# Side-chain substitutions in a nanobody against a FeoA family protein

A binder at this site on the FeoA family protein of Candidatus Colimorpha enterica must cover greasy side chains without stranding the polar groups among them. The surface combines a helix bearing Ile25, Arg28, Leu29 and Leu32, a strand from Thr59 to Val63 followed by Arg64 and Asp67, and a loop around Pro47.

Target sequence: MTRKMSELKPGQSGRVTELHNTGDIRRRLLDLGFTPGSVVRCIGKSPLGDPTAFSVKGTVIAVRRADSEKITVAAEERKDNYR

Starting nanobody: QVQLQESGGGLVQAGGSLRLSCAASGSLSIESVPGWYRQAPGKEREFVAGILWKDITVYADSVKGRFTISRDNAKNTVYLQMNSLKPEDTAVYYCAVAKLKDGIFTVNNPDSYDYWGQGTQVTVSS

This is the structural model for those sequences.
Amino acid sequence: MTRKMSELKPGQSGRVTELHNTGDIRRRLLDLGFTPGSVVRCIGKSPLGDPTAFSVKGTVIAVRRADSEKITVAAEERKDNYR
Amino acid sequence: QVQLQESGGGLVQAGGSLRLSCAASGSLSIESVPGWYRQAPGKEREFVAGILWKDITVYADSVKGRFTISRDNAKNTVYLQMNSLKPEDTAVYYCAVAKLKDGIFTVNNPDSYDYWGQGTQVTVSS
Repeated sequence: MTRKMSELKPGQSGRVTELHNTGDIRRRLLDLGFTPGSVVRCIGKSPLGDPTAFSVKGTVIAVRRADSEKITVAAEERKDNYR
Repeated sequence: QVQLQESGGGLVQAGGSLRLSCAASGSLSIESVPGWYRQAPGKEREFVAGILWKDITVYADSVKGRFTISRDNAKNTVYLQMNSLKPEDTAVYYCAVAKLKDGIFTVNNPDSYDYWGQGTQVTVSS
């Protein structure tokens, strides 16, 4: 099951599947570790509601919704929990 | 425009504690990102700790569990409580602040920060 990275809530993680960003922002996101297979974790939101902070490969990065909504993630962190 | 002044540095024995302060001359917005960096002789400036916006704290692995960053918005002041100090912590410590930026902001990249203090020396003896 995939979703937009912008849909992760604080504490939730996802594994990057695709990036639909273009141009320089795409290259920068890839260089920072938003690459297919990488695990990202949502840390929290700005008090104004945007941007959102994500953790990837030991780096904390604030990303605007306009950019994070173009990255898809697989929701894999909720493996256990249901009975 | 923001001017930053660090204080609280000095000489301390290994295992000791120091508290650094960073006074800002201008009002810091809730969206500002204050942080602490340090630079030892012959090395590049390295990230120590930062506060994203109101209360999201980020630490370098080398200081996690020993250092605590905090801010007092009423006093326009950022603090770094440094416990269990080691000789490897010897460096000039710099306060820095970033303004909110469009696109991408990286907390532990010095190029993301707009304002810097003059630095305060911390020396940890064995």

All structures and effects come from computation, not experiment. Numbering is sequential along each chain and follows no antibody scheme. Each mutant is built on and compared with the template, the best design up to that point. Mutated residues always belong to the binder.

## 1. Leu100 to Pro, Gly103 to Ser, Ile104 to Thr

In CDR3, Leu100 rests on target Pro51, Gly103 grazes target residues 62–64 and Asp67, and Ile104 packs against target Ile25, Arg28, Leu29, Leu32 and Ile61. For this mutant, predicted affinity stays about level, and the template is unchanged. Pro100 has no steady partner, while Ser103 and Thr104 only brush the target. The contacts do not explain why the lost packing costs so little.

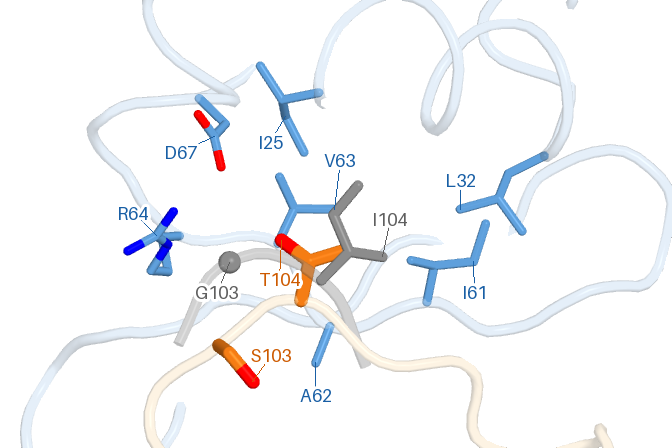
Ile104 to Thr and Gly103 to Ser near target Ile25, Ile61 and Arg64, with old side chains gray, new ones orange and target residues blue. These views use one predicted model apiece and draw its polar contacts as dashes; the discussion ignores those that don't recur across predictions.

## 2. Glu31 to Asn, Leu52 to Trp, Ile104 to Lys

Glu31 in CDR1 lies on target Leu48, Leu52 in CDR2 skims target Ala53 and Val60, and Ile104 sits against the target helix. The predicted binding verdict is unfavorable, so the template stays. No reliable pose emerges. A lysine charge among nonpolar residues is a plausible liability, but the mutations cannot be separated.

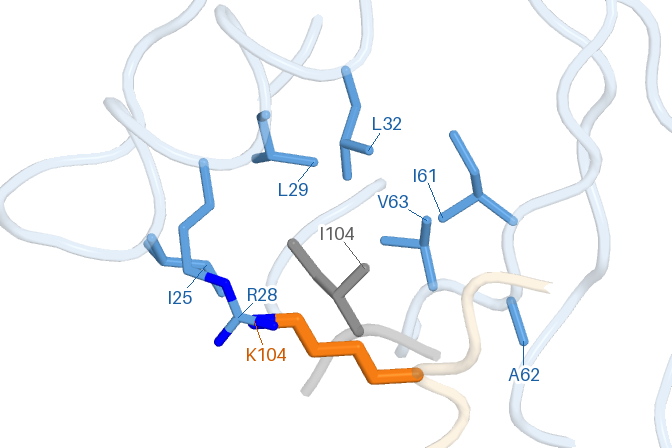
Ile104 to Lys, laid onto the template's pose, near target Ile25, Leu29, Leu32 and Ile61.

## 3. Glu31 to Asp

Glu31 packs against target Leu48. When Asp replaces it, modelled affinity roughly holds, and the template is retained. The shorter side chain has no steady contact. Elsewhere, binder Asp102 gains a salt bridge to target Arg28 and binder Ile104 leaves target Leu32. The Leu48 contact seems to matter little, or these shifts offset one another.

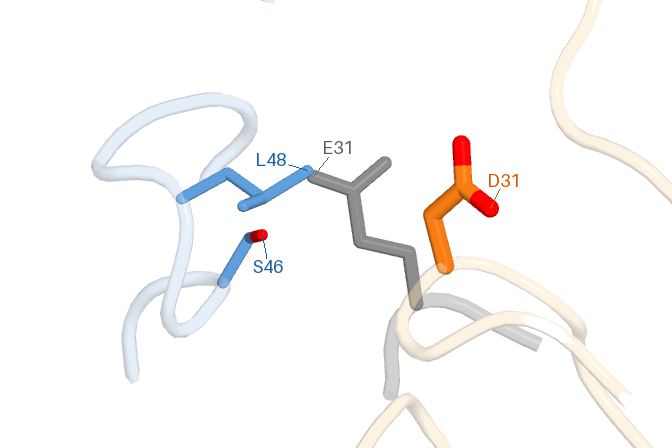
Glu31 to Asp beside target Ser46 and Leu48.

## 4. Ser112 to Asp

Ser112 in CDR3 has no steady contact with the target. Given Asp here, the binder is expected to bind better, and this mutant becomes the template. Asp112 forms a salt bridge with target Arg28, and binder Glu31 gains a hydrogen bond to target Ser46. The benefit probably comes from pairing opposite charges without giving up an existing contact.

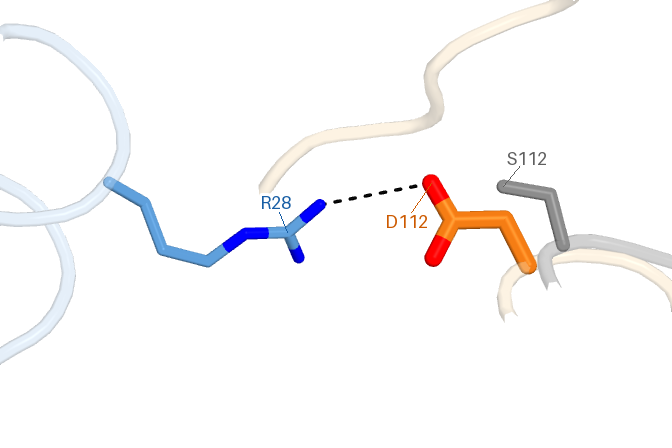
Ser112 to Asp beside target Arg28.

## 5. Gly103 to His

Gly103 lies lightly against target Ile25, residues 62–64 and Asp67. With His, the prediction is a far better binder, which becomes the template. His103 packs on target Ile25 and Asp67, hydrogen-bonds to Asp67 and makes a backbone-to-backbone hydrogen bond with target Arg64. Binder Leu100 also settles against Arg64, while binder Ile104 leaves Ile25. The new bonds probably anchor a loosely held part of CDR3.

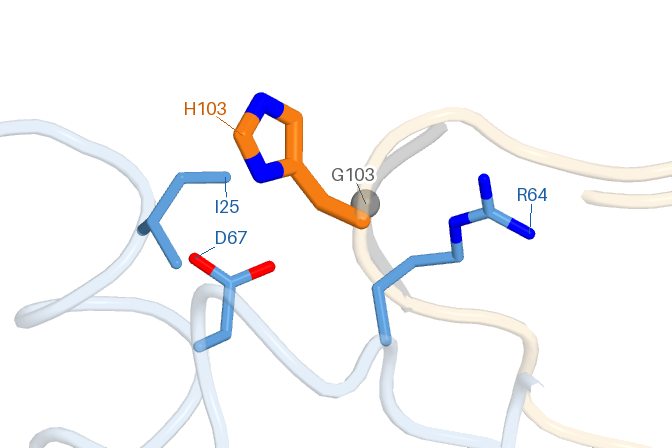
Gly103 to His among target Ile25, Arg64 and Asp67.

## 6. Asp102 to Gly, His103 to Ser, Thr106 to Val

In CDR3, Asp102 now only grazes target Arg64 and Asp67, His103 bonds to both, and Thr106 skims target Leu32 and residues 59–61. For this mutant, predicted affinity rises, and all three mutations enter the template.

Ser103 keeps both hydrogen bonds, Gly102 brushes Arg64, and Val106 packs on target Leu32 and Ile61. Binder Ile104 regains target Ile25, and binder Leu100 trades packing on Arg64 for a hydrogen bond through its backbone. Valine's methyl should suit nonpolar neighbors better than threonine's hydroxyl, and removing Asp102 may ease repulsion from Asp67, but neither effect is isolated.

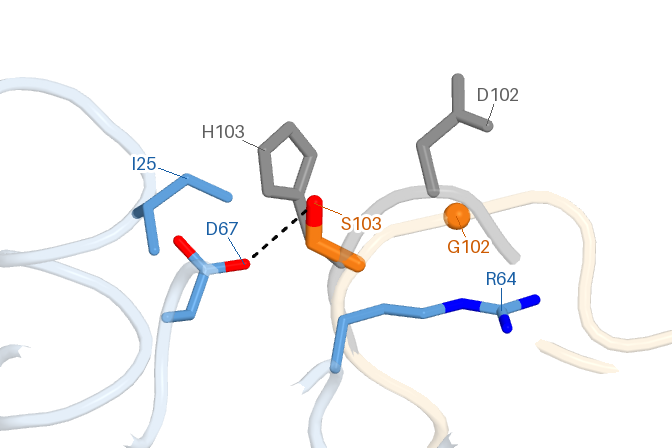
His103 to Ser and Asp102 to Gly near target Ile25, Arg64 and Asp67.

## 7. Glu31 to Asp, Lys101 to Ser, Val107 to Phe

Glu31 touches target Leu48. In CDR3, Lys101 has no steady partner, while Val107 packs on target Val60 and pairs with its backbone. The computed binding verdict is unfavorable, and the template stays. Asp31 holds Leu48 and Ser101 grazes target Arg64. Phe107 still packs on Val60 but loses the backbone hydrogen bond, a possible cause of the decline. Binder Leu52, which lies on Val60 in the template, also loses that contact.

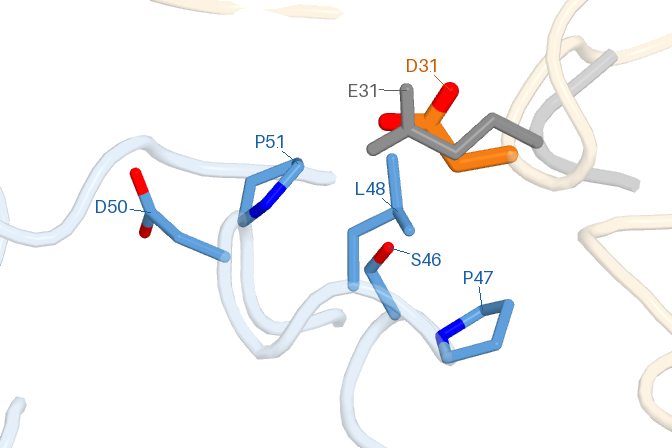
Glu31 to Asp beside the target loop from Ser46 to Pro51.

## 8. Val107 to Phe

Val107 meets target Val60 through both side chain and backbone. When Phe alone is introduced, predicted affinity falls sharply, and the mutation is discarded. The backbone bond again disappears, and binder Leu52, Ile104 and Phe105 lose packing on target Val60, Ile25 and Ala62, respectively. The ring probably pushes CDR3 off the strand. Why mutant 7 suffers less is unclear.

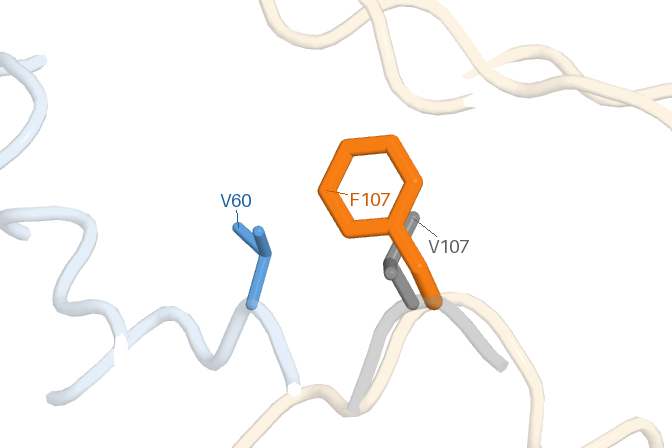
Val107 to Phe against target Val60.

## 9. Ile30 to Val, Leu100 to Gly, Val107 to Phe

Ile30 in CDR1 rests on target Pro47, Leu100 engages target Pro51 and Arg64, and Val107 pairs with target Val60. With these mutations, the binder will likely bind far worse, so none is kept. Val30 shifts to target Leu48, Gly100 keeps its backbone bond but loses Pro51, and Phe107 again lacks the bond to Val60. Phe107 could account for the loss by itself.

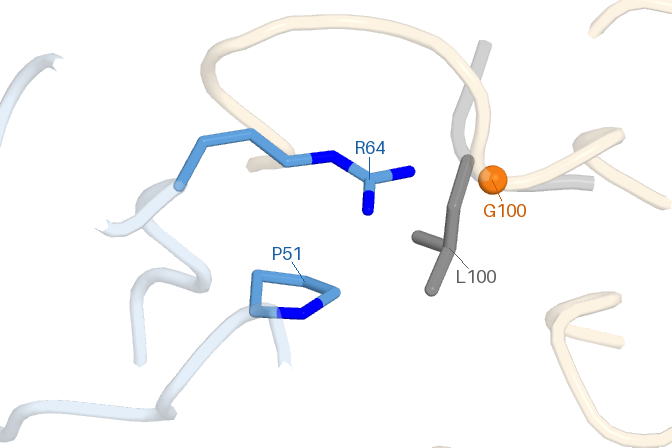
Leu100 to Gly near target Pro51 and Arg64.

## 10. Leu52 to Trp, Trp53 to Asn, Asp112 to Gln

In CDR2, Leu52 packs on target Val60, and Trp53 spreads across target Lys45, Ser46, Pro47, Pro51, Thr52, Ala53 and Ala62. Asp112 pairs with target Arg28. The prediction is a much worse binder, and the template stands. Trp52 reaches Ser46 and Ala62, but Asn53 only skims Lys45 and Pro47, and neutral Gln112 loses the salt bridge. The relocated ring apparently cannot make up for the combined losses.

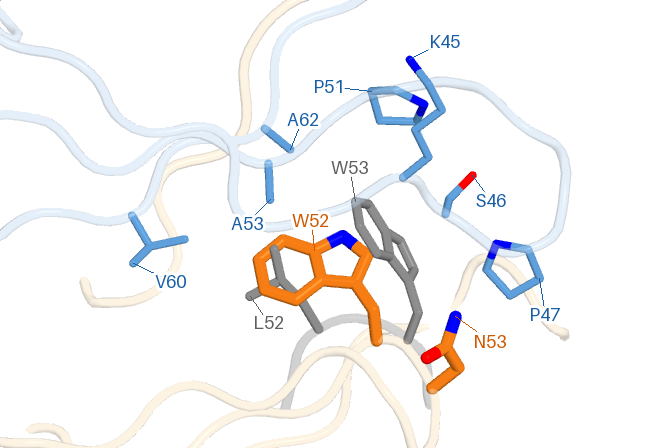
Trp53 to Asn and Leu52 to Trp near target Lys45, Pro47, Val60 and Ala62.

## 11. Ile30 to Val

Ile30 packs against target Pro47. For the Val30 mutant, computed affinity stays about level, and the template keeps Ile. Valine holds Pro47 and also touches target Leu48, suggesting that either branched nonpolar side chain suits this loop.

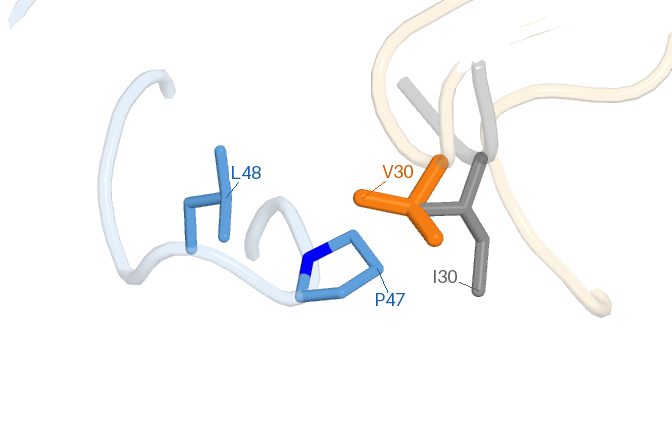
Ile30 to Val beside target Pro47 and Leu48.

## 12. Leu100 to Val, Ser103 to Ile, Val107 to Ile

Leu100 engages target Pro51 and Arg64, Ser103 bonds to target Arg64 and Asp67, and Val107 pairs with target Val60. The predicted binding verdict is strongly unfavorable, and the template stays. Val100 only grazes its former partners. Ile103 keeps the backbone bond and packs on target Ile25, but has no hydroxyl for Asp67. Ile107 preserves both contacts with Val60, so positions 100 and 103 are the likelier sources of the loss.

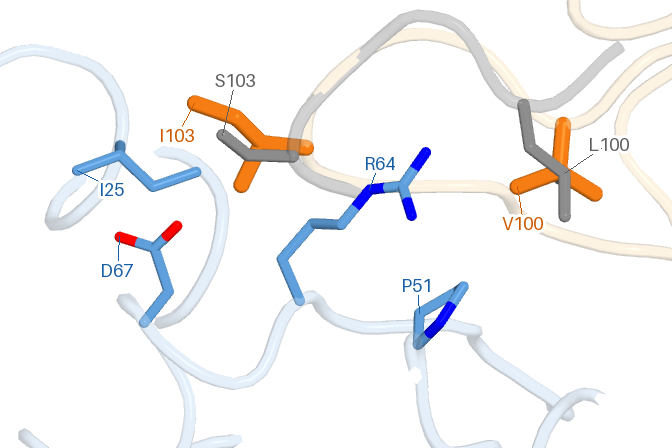
Ser103 to Ile and Leu100 to Val near target Ile25, Pro51, Arg64 and Asp67.

## 13. Ile56 to Ser

Ile56 in CDR2 covers target Ile43 and Gly44. When Ser takes its place, modelled affinity falls, and Ile is retained. Ser56 hydrogen-bonds to the backbone of Ile43, but the packing disappears, as does that of binder Leu52 on target Val60. A polar bond that competes with water is probably a poor exchange for this nonpolar cover.

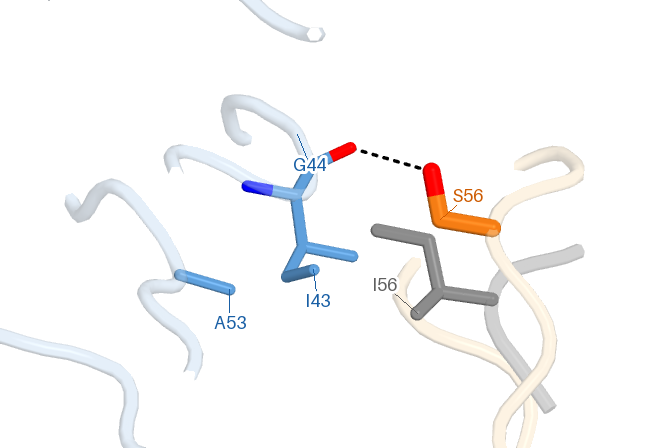
Ile56 to Ser near target Ile43, Gly44 and Ala53.

## 14. Val106 to Met

Val106 sits against target Leu32 and Ile61. Given Met here, the binder is expected to bind far worse, and the template is unchanged. Met106 keeps Leu32 but exchanges Ile61 for target Thr59, while binder Ile104 loses target Ile25. Both side chains are nonpolar, so shape is the likely issue, with compact valine fitting between helix and strand better than a long, flexible chain.

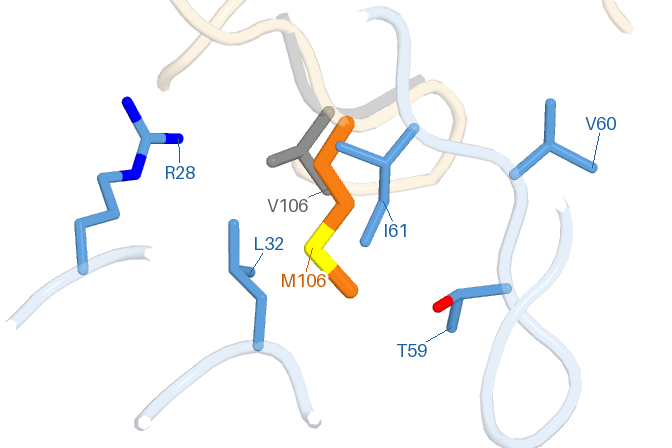
Val106 to Met near target Leu32, Thr59 and Ile61.

## 15. Glu31 to Asp, Ser103 to Gly, Asn108 to Pro

Glu31 lies on target Leu48, Ser103 bonds to target Arg64 and Asp67, and Asn108 in CDR3 brushes target Thr59. The prediction is a far worse binder, and the mutations are dropped. Asp31 keeps Leu48 and Pro108 packs on Thr59, but Gly103 makes neither hydrogen bond. New contacts from binder Ile104 to target Arg28 and Val63 apparently do not compensate. Losing the serine is a plausible cause, though proline may also distort CDR3.

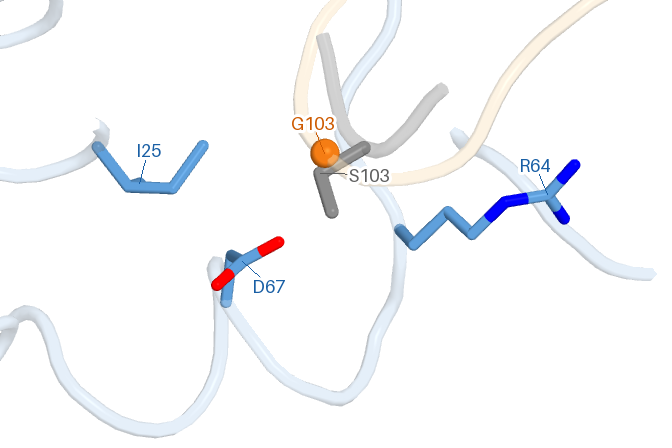
Ser103 to Gly near target Ile25, Arg64 and Asp67.

## 16. Val58 to Ile, Ile104 to His, Asn108 to Ala

Val58, on the CDR2 side, packs on target Val60. Ile104 meets target Ile25, Arg28 and Leu29, and Asn108 grazes target Thr59. For this mutant, predicted affinity falls steeply, and the template stays. Ile58 holds Val60 and Ala108 has no steady partner. His104 touches Arg28 and target Leu32 but abandons Ile25 and Leu29, and binder Ser103 loses its bond to target Asp67. The polar ring may fit the helix poorly, although it is not tested alone.

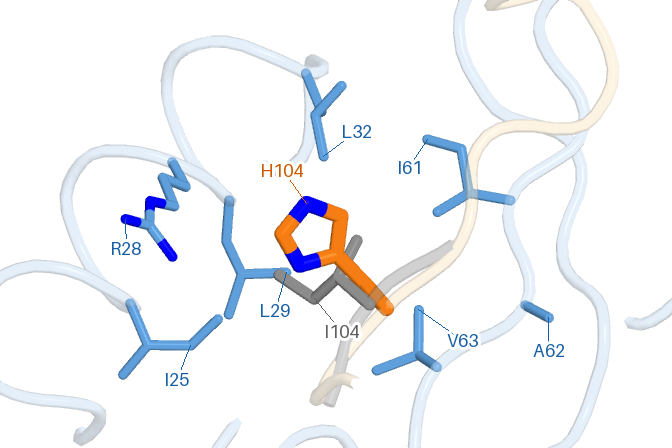
Ile104 to His near target Ile25, Arg28, Leu29 and Leu32.

## 17. Ser103 to Tyr, Val107 to Lys, Asn108 to Thr

Ser103 bonds to target Arg64 and Asp67, Val107 pairs with target Val60, and Asn108 skims target Thr59. The computed binding verdict is strongly unfavorable, and the template is kept. Tyr103 packs on target Ile25 without either hydrogen bond, Lys107 leaves Val60 for target Leu32, and Thr108 has no steady contact. Binder Leu100 also loses its bond to Arg64. CDR3 appears to come loose at both ends of the strand.

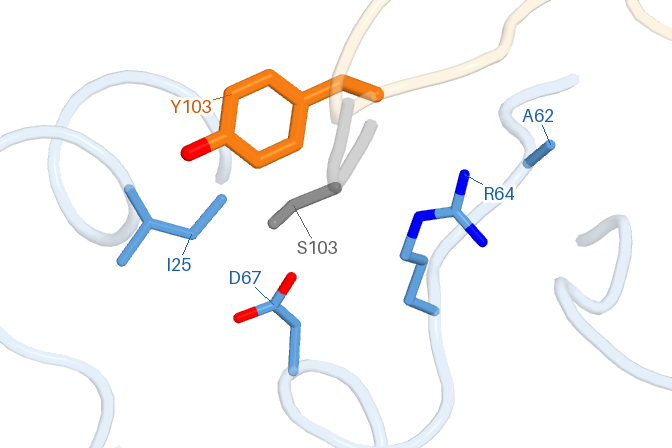
Ser103 to Tyr near target Ile25, Ala62, Arg64 and Asp67.

## What the target asks of a binder

The best design overall is mutant 6, which differs from the start by Asp102 to Gly, Gly103 to Ser, Thr106 to Val and Ser112 to Asp. It is predicted to bind far better than the starting nanobody, and its interface is modelled with confidence.

Final sequence: QVQLQESGGGLVQAGGSLRLSCAASGSLSIESVPGWYRQAPGKEREFVAGILWKDITVYADSVKGRFTISRDNAKNTVYLQMNSLKPEDTAVYYCAVAKLKGSIFVVNNPDDYDYWGQGTQVTVSS

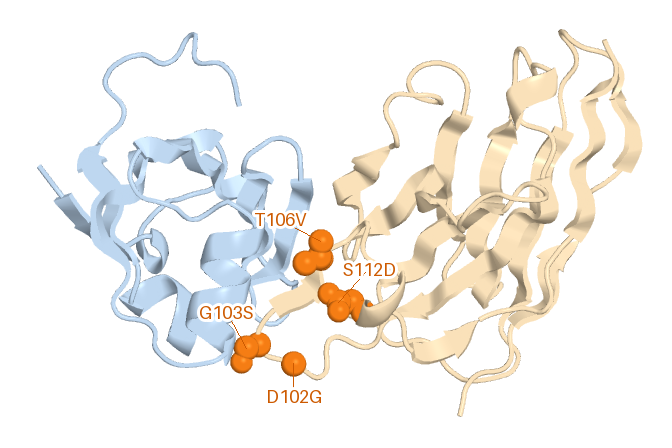
The whole final complex, with the target pale blue, the binder pale orange and side chains that differ from the start as orange spheres.

The predictions favor a CDR3 laid along the target strand, with binder residues 103, 105 and 107 pairing with the backbones of target Arg64, Ala62 and Val60. Position 103 does best with Ser or His donating a hydrogen bond to target Asp67, although context matters, since Ser103 makes no such bond in mutant 1. Valine suits binder positions 106 and 107, and an acid at 112 complements target Arg28.

Around this core, the favored design keeps binder Ile104 on the target helix, Leu100 on target Pro51, Trp53 across the target loop, Ile56 over target Ile43 and Gly44, and Leu52 and Val58 on target Val60. Binder positions 30 and 31 tolerate conservative changes.

The single mutations argue against Phe at 107, Met at 106 and Ser at 56. With less certainty, the combined mutants argue against Lys or His at 104, removing Trp53, and any change at 103 that gives up the bond to target Asp67.